Biochemist: The target is a bacteriocin immunity protein from Companilactobacillus: MGENLKTETFQIIDAMYNQLHNEKRDQQILNILLKAGAALNKNVPPQIVATKTVNGFSLYILTHSNEIFGSKISQEISELTRISRVAGYQWSSTGLGDLRIQFE

The starting binder is a nanobody, numbered sequentially rather than by an antibody scheme: QLQLVESGGGLVQAGGSMRLSCAASGTFYMELMGWHRQAPGKQRELVAKILNENTLYDDSVKGRFTISRDNTKNTVYLQMNSLKVEDTAVYYCAARKSWYDSTEYWGQGTQVTVSS

Where do they meet?

Structural biologist: On a helical surface of the target and an adjoining loop. The binder's CDR2 lies against target Ser58, Ile61, Leu62 and Thr63, while CDR3 reaches Phe57, the loop around Glu67, and Ser74 and Ile77. All structures and binding effects here are computed, not measured.

Biochemist: Taking that binder as the parent sequence, what do K49R, L51S and W99Y do to the interaction?

Structural biologist: They are predicted to loosen it. In the parent, Lys49 hydrogen-bonds to the target's Ile61 backbone, Leu51 rests on target Ser58, and Trp99 meets a largely hydrophobic patch. The candidate cannot be placed reliably, and no single substitution can be blamed.

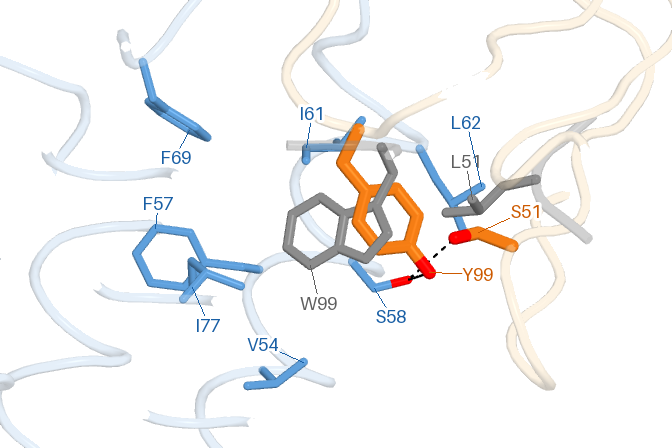
W99Y and L51S near target Phe57, Ser58 and Ile61, with old side chains gray, new ones orange and target residues blue. Each close-up shows one of several predicted models, with close polar atoms joined by dashes; the discussion ignores those that don't recur across predictions.

Biochemist: Would you keep or drop W99Y alone?

Structural biologist: Drop it; predicted binding suffers. Binder Trp99 lies against target Phe57, Ser58, Ile61 and Ile77. Tyrosine gives no dependable pose, perhaps because its smaller, more polar ring covers that patch poorly.

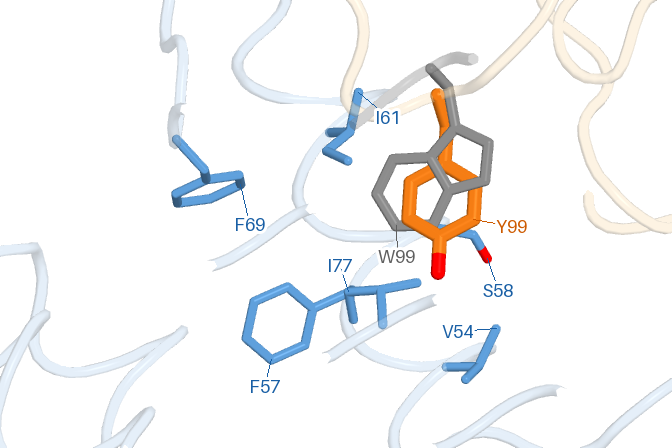
W99Y beside target Phe57, Ile61 and Ile77.

Biochemist: Imagine the parent with K49N, R96L and Y100F. How does affinity compare?

Structural biologist: Lower, by prediction. Binder Lys49 and Arg96 hydrogen-bond to the target backbone at Ile61 and Glu67, while Tyr100 contacts target Ser74, Ile77 and Ser78. The new arrangement is uncertain, but asparagine's shorter reach and leucine's lack of a side-chain donor may contribute.

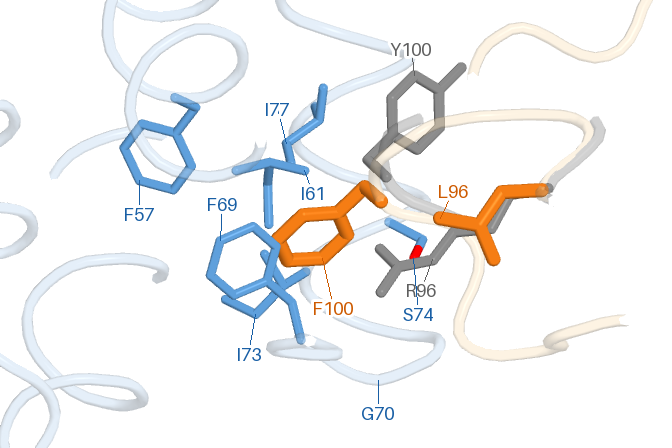
Y100F and R96L laid onto the parent's pose, near target Ile61, Ser74 and Ile77.

Biochemist: What do W99Q, Y100H and D101H do?

Structural biologist: They weaken the modelled interaction, leaving its geometry unresolved. Binder Asp101 only grazes target Ile68 and Ser74, so I suspect the replacement of the two aromatics against target Ile77, though nothing here isolates them.

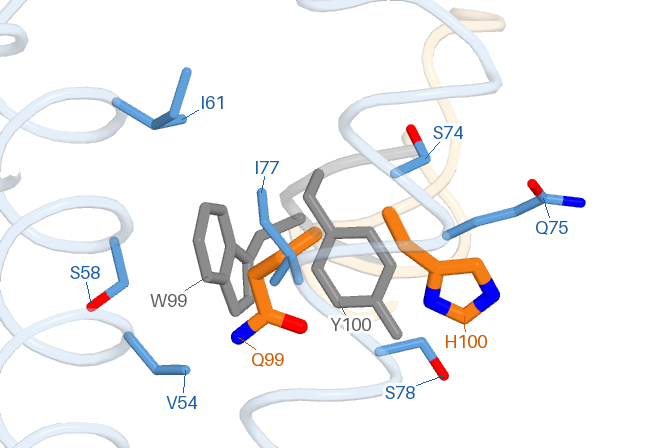
W99Q and Y100H laid onto the parent's pose, near target Ile61, Ser74 and Ile77.

Biochemist: Keep or drop E104M?

Structural biologist: Drop it; computed binding worsens. Binder Glu104 has no consistent target partner, and the methionine candidate has no reliable placement, so contacts don't explain this.

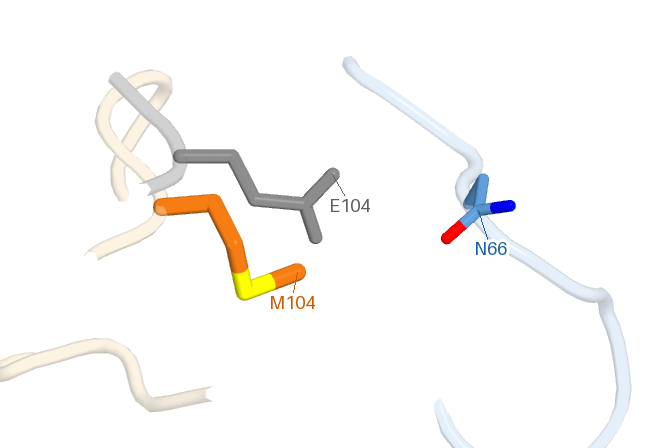
E104M near target Asn66.

Biochemist: How would affinity compare with only S98A?

Structural biologist: Predicted affinity is far higher, and this becomes the parent sequence. Neither serine nor alanine steadily touches the target. Elsewhere, binder Lys49 gains a hydrogen bond to target Asn66, and binder Arg96 packs against that residue and bonds to its backbone, while binder Ser102 loses its packing against target Gly70. Removing the hydroxyl may let CDR3 settle differently.

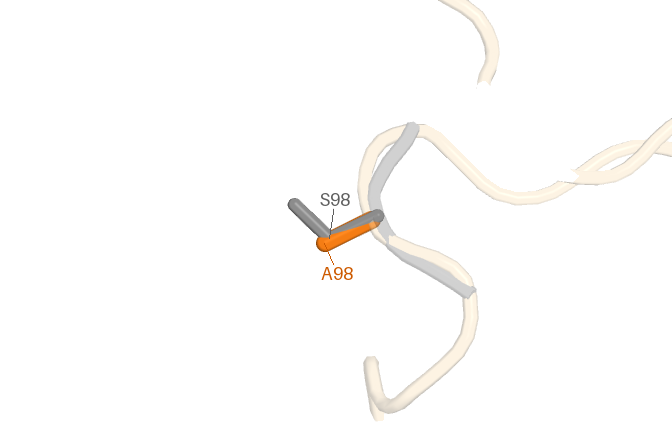
S98A, with no target residue close enough to draw.

Biochemist: What happens to the interaction with L51S, N54F and E104H?

Structural biologist: It loosens greatly in the prediction. The parent's Leu51 touches target Ser58 and Leu62, its Asn54 touches target Leu62 and Leu99, and its Glu104 now hydrogen-bonds to target Asn66. All those contacts are at risk, but no trustworthy pose shows what replaces them.

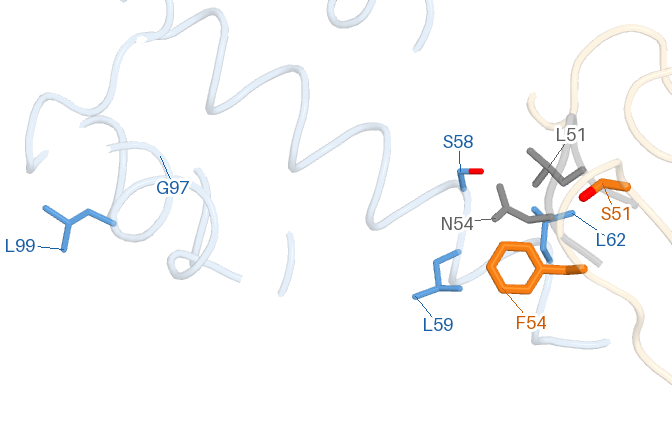
N54F and L51S near target Ser58, Leu62 and Leu99.

Biochemist: Would you keep E53T, D101S and S102P?

Structural biologist: No; expected binding declines. Binder position 53 still lacks a steady contact, position 101 stays peripheral, and Pro102 settles against target Gly70. However, binder Lys49 loses hydrogen bonds to target Leu62 and Asn66, and binder Arg96 loses its bond to Asn66, which plausibly outweighs the added packing.

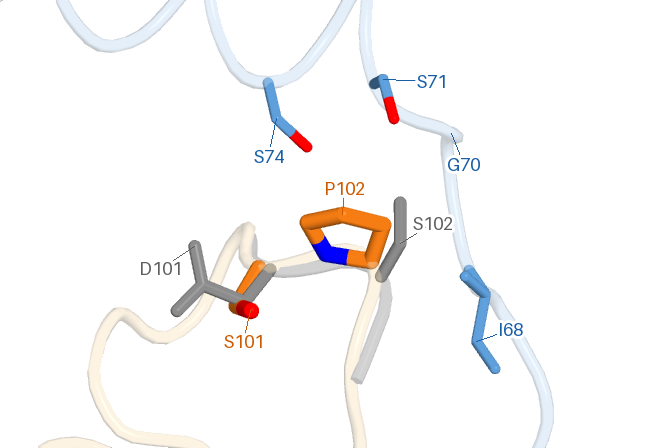
S102P and D101S near target Ile68, Gly70 and Ser74.

Biochemist: Picture T55I, L56F and D101P. Where does affinity land?

Structural biologist: Far below the parent's, as computed, without a convincing pose. Binder Leu56 sits against target Leu62 and Thr63, whereas binder Thr55 and Asp101 make only glancing contact. Phenylalanine might crowd the helix, or proline might distort CDR3.

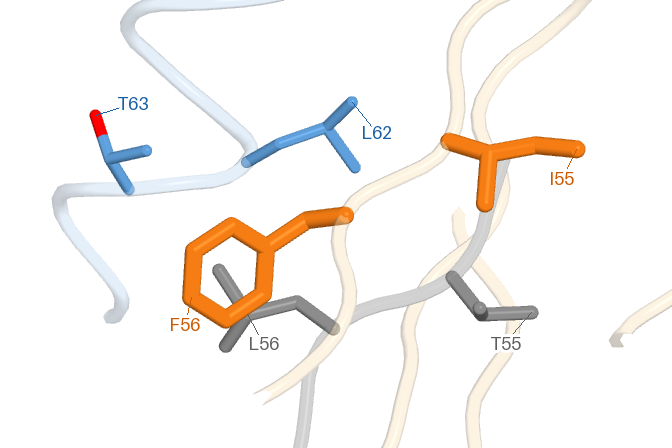
L56F and T55I beside target Leu62 and Thr63.

Biochemist: Tell me what N54V, Y100E and S102P do.

Structural biologist: They tighten the predicted interaction, and all three join S98A in the parent sequence. Where binder Asn54 touches target Leu62 and Leu99, valine covers Asn55, Ser58, Leu59 and Leu62, plausibly suiting that partly hydrophobic helix. Binder Glu100 meets target Gly70 and Ser71, giving up tyrosine's packing and backbone hydrogen bond around Ser74. Binder Pro102 rests on target Ile68, which serine only brushes.

The pose also shifts. Binder Leu32 gains target Leu62, binder Leu51 gains target Ile61, and binder Asn52 hydrogen-bonds to target Ser58. The hydrogen bonds to target Ile61 and Asn66 from binder Lys49 and Arg96 disappear. The credit belongs to the combination.

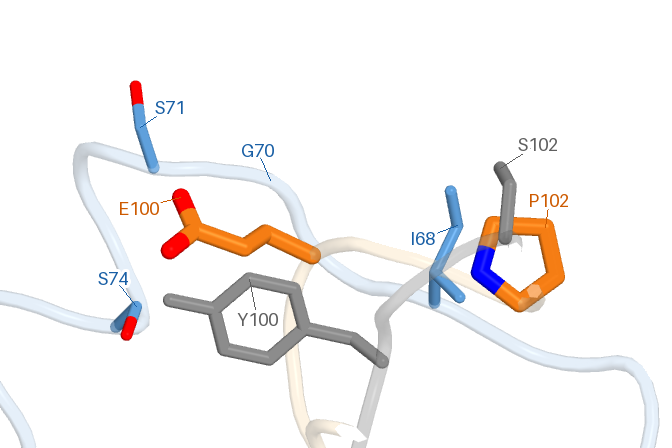
Y100E and S102P near target Ile68, Gly70 and Ser71, with the old binder laid onto the new pose.

Biochemist: Keep or drop A98I, W99L and P102I?

Structural biologist: Drop them; modelled binding suffers badly. Binder Trp99 now nestles among target Phe57, Ile61, Phe69, Ser74 and Ile77, bonding backbone to backbone with Phe69 and Gly70. Leucine may underfill that space, and the isoleucines may crowd the target loop, although the candidate's placement is uncertain.

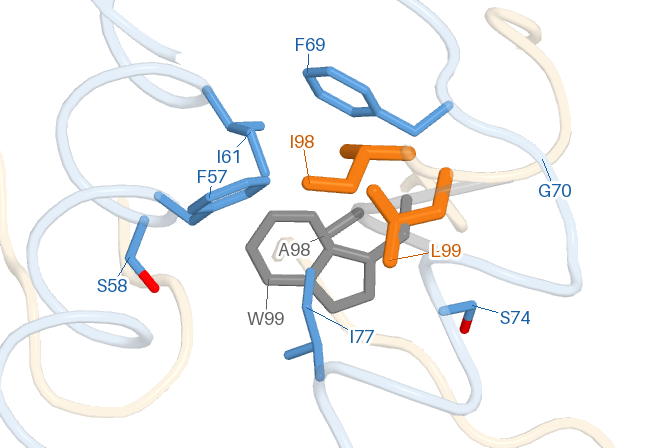
W99L and A98I near target Phe57, Ile61, Phe69 and Ile77.

Biochemist: Suppose only D101S differs. How does affinity compare?

Structural biologist: Predicted affinity is comparable, so the parent stays. Either side chain just skims target Ile68. Neighbouring binder Glu100 trades target Gly70 for packing and a hydrogen bond at Ser74, apparently an even exchange.

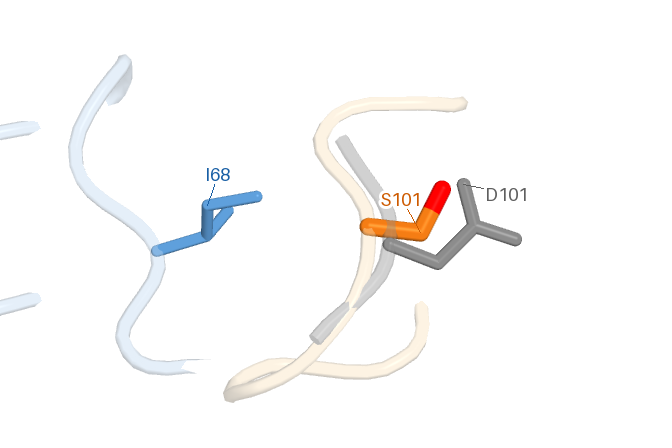
D101S beside target Ile68.

Biochemist: What does M30V do to the interaction?

Structural biologist: Nothing notable; the computed interaction holds, and the parent is retained. Neither residue at this CDR1 position consistently reaches the target, which probably explains the tolerance.

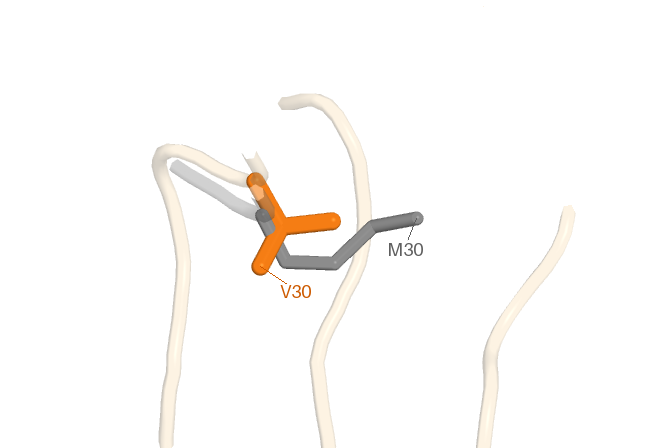
M30V, with no target residue near enough to show.

Biochemist: Would you keep L32D, N52V and E100N?

Structural biologist: No; predicted binding falls sharply, and no clear pose emerges. Aspartate puts charge where binder Leu32 meets target Leu62, valine cannot reproduce asparagine's side-chain hydrogen bonding near target Ser58, and Asn100 shortens the binder's reach toward target Gly70 and Ser71. Any could contribute.

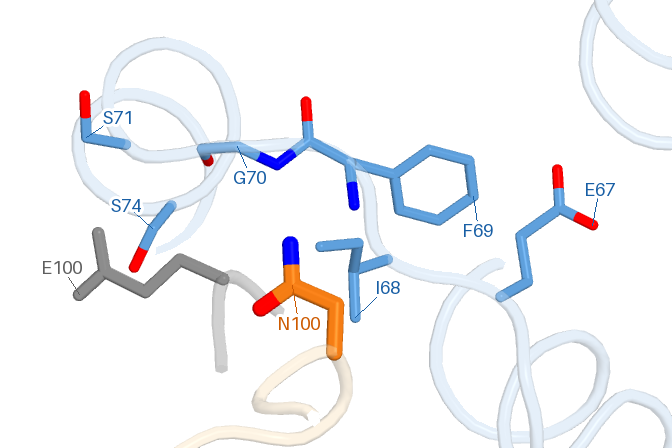
E100N laid onto the parent's pose, near target Gly70, Ser71 and Ser74.

Biochemist: Imagine D101I alone. What of its affinity?

Structural biologist: It is expected to be lower. Isoleucine, like aspartate, hardly touches target Ile68, so contacts offer no explanation. Since serine is tolerated, this position may prefer something small and polar.

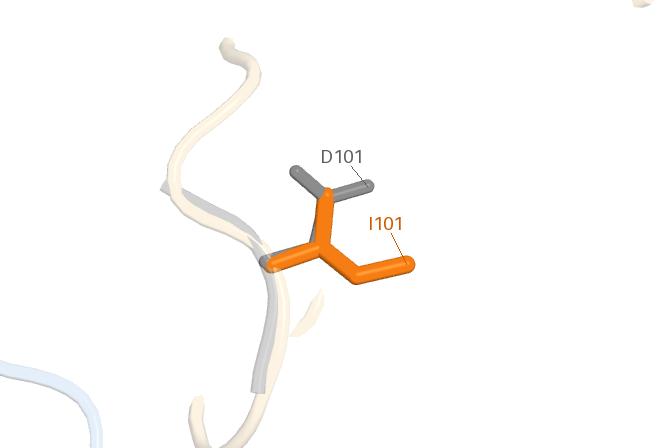
D101I, with no target residue within drawing distance.

Biochemist: What effect does L51Y have?

Structural biologist: It greatly loosens the modelled interaction. Binder Leu51 fits against target Ser58, Ile61 and Leu62. Tyrosine yields no credible placement; its rigid ring is probably too large there.

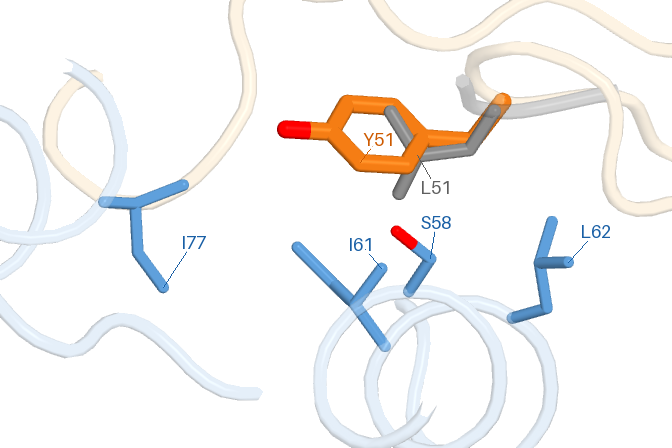
L51Y against target Ser58, Ile61 and Leu62.

Biochemist: Keep or drop R96N?

Structural biologist: Drop it; computed binding is much poorer. Binder Arg96 hydrogen-bonds to the target's Ser65 backbone in this parent, while asparagine makes no lasting contact. It seems too short to span the gap.

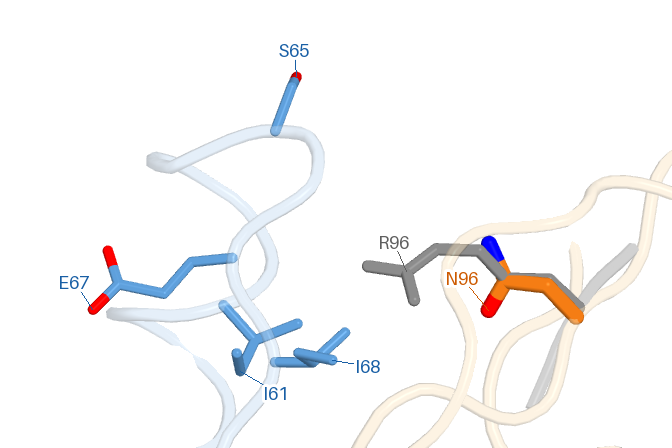
R96N near target Ser65, Glu67 and Ile68.

Biochemist: How would a candidate with just E100G compare?

Structural biologist: Its predicted affinity is far lower. Binder Glu100 lies against target Gly70 and Ser71, whereas glycine merely brushes Ile68. Lost packing and a floppier CDR3 are both plausible causes.

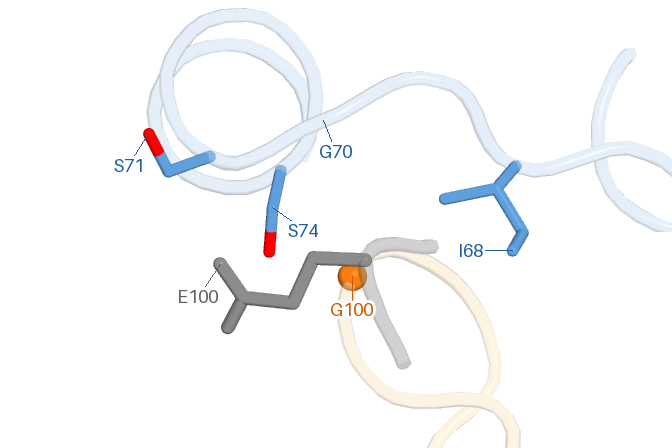
E100G near target Ile68, Gly70 and Ser71.

Biochemist: What do L32T, I50W and L51K do?

Structural biologist: They severely weaken the predicted interaction and leave the pose in doubt. Binder Leu32 and Leu51 both press against target Leu62, which binder Ile50 scarcely reaches. Threonine and lysine probably suit that hydrophobic contact poorly, and bulky tryptophan may disturb CDR2.

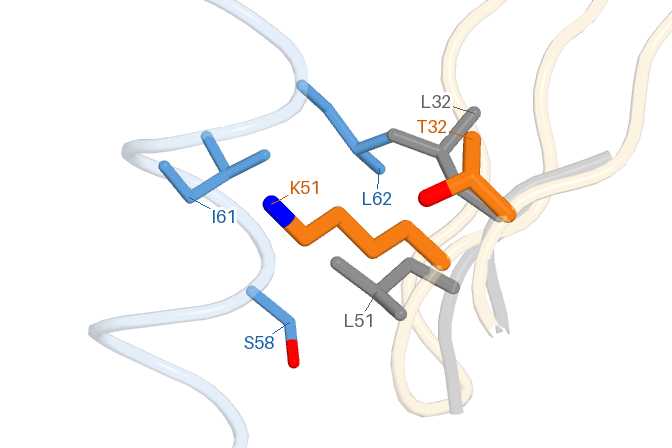
L51K and L32T laid onto the parent's pose, near target Ser58, Ile61 and Leu62.

Biochemist: Which design is best overall?

Structural biologist: The one carrying N54V, S98A, Y100E and S102P: QLQLVESGGGLVQAGGSMRLSCAASGTFYMELMGWHRQAPGKQRELVAKILNEVTLYDDSVKGRFTISRDNTKNTVYLQMNSLKVEDTAVYYCAARKAWEDPTEYWGQGTQVTVSS

It is predicted to bind far better than the starting binder, with moderate confidence in its interface.

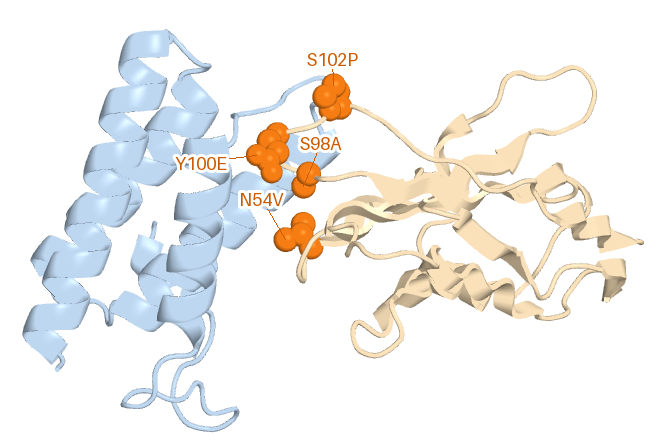
The final complex, with the target pale blue, the binder pale orange and side chains that differ from the start as orange spheres.

Biochemist: So what does this target want from a binder?

Structural biologist: The predictions favor hydrophobic cover for two neighbouring patches. Binder Trp99 occupies the one formed by target Phe57, Ile61, Phe69 and Ile77, while the binder's aliphatic Leu32, Leu51, Val54 and Leu56 surround target Leu62. Long donors, binder Lys49 and Arg96, reach the target backbone, and binder Asn52 and Glu53 hydrogen-bond to target Ser58 and Asn55. In CDR3, they favor a small alanine at 98, with Glu100 and Pro102 along the target loop, though Val54, Glu100 and Pro102 show their benefit only as a group.

Single substitutions give the clearest guidance on what to avoid: tyrosine at binder positions 51 or 99, shortening Arg96, removing the side chain at 100, isoleucine at 101 and, at least in the starting binder, methionine at 104.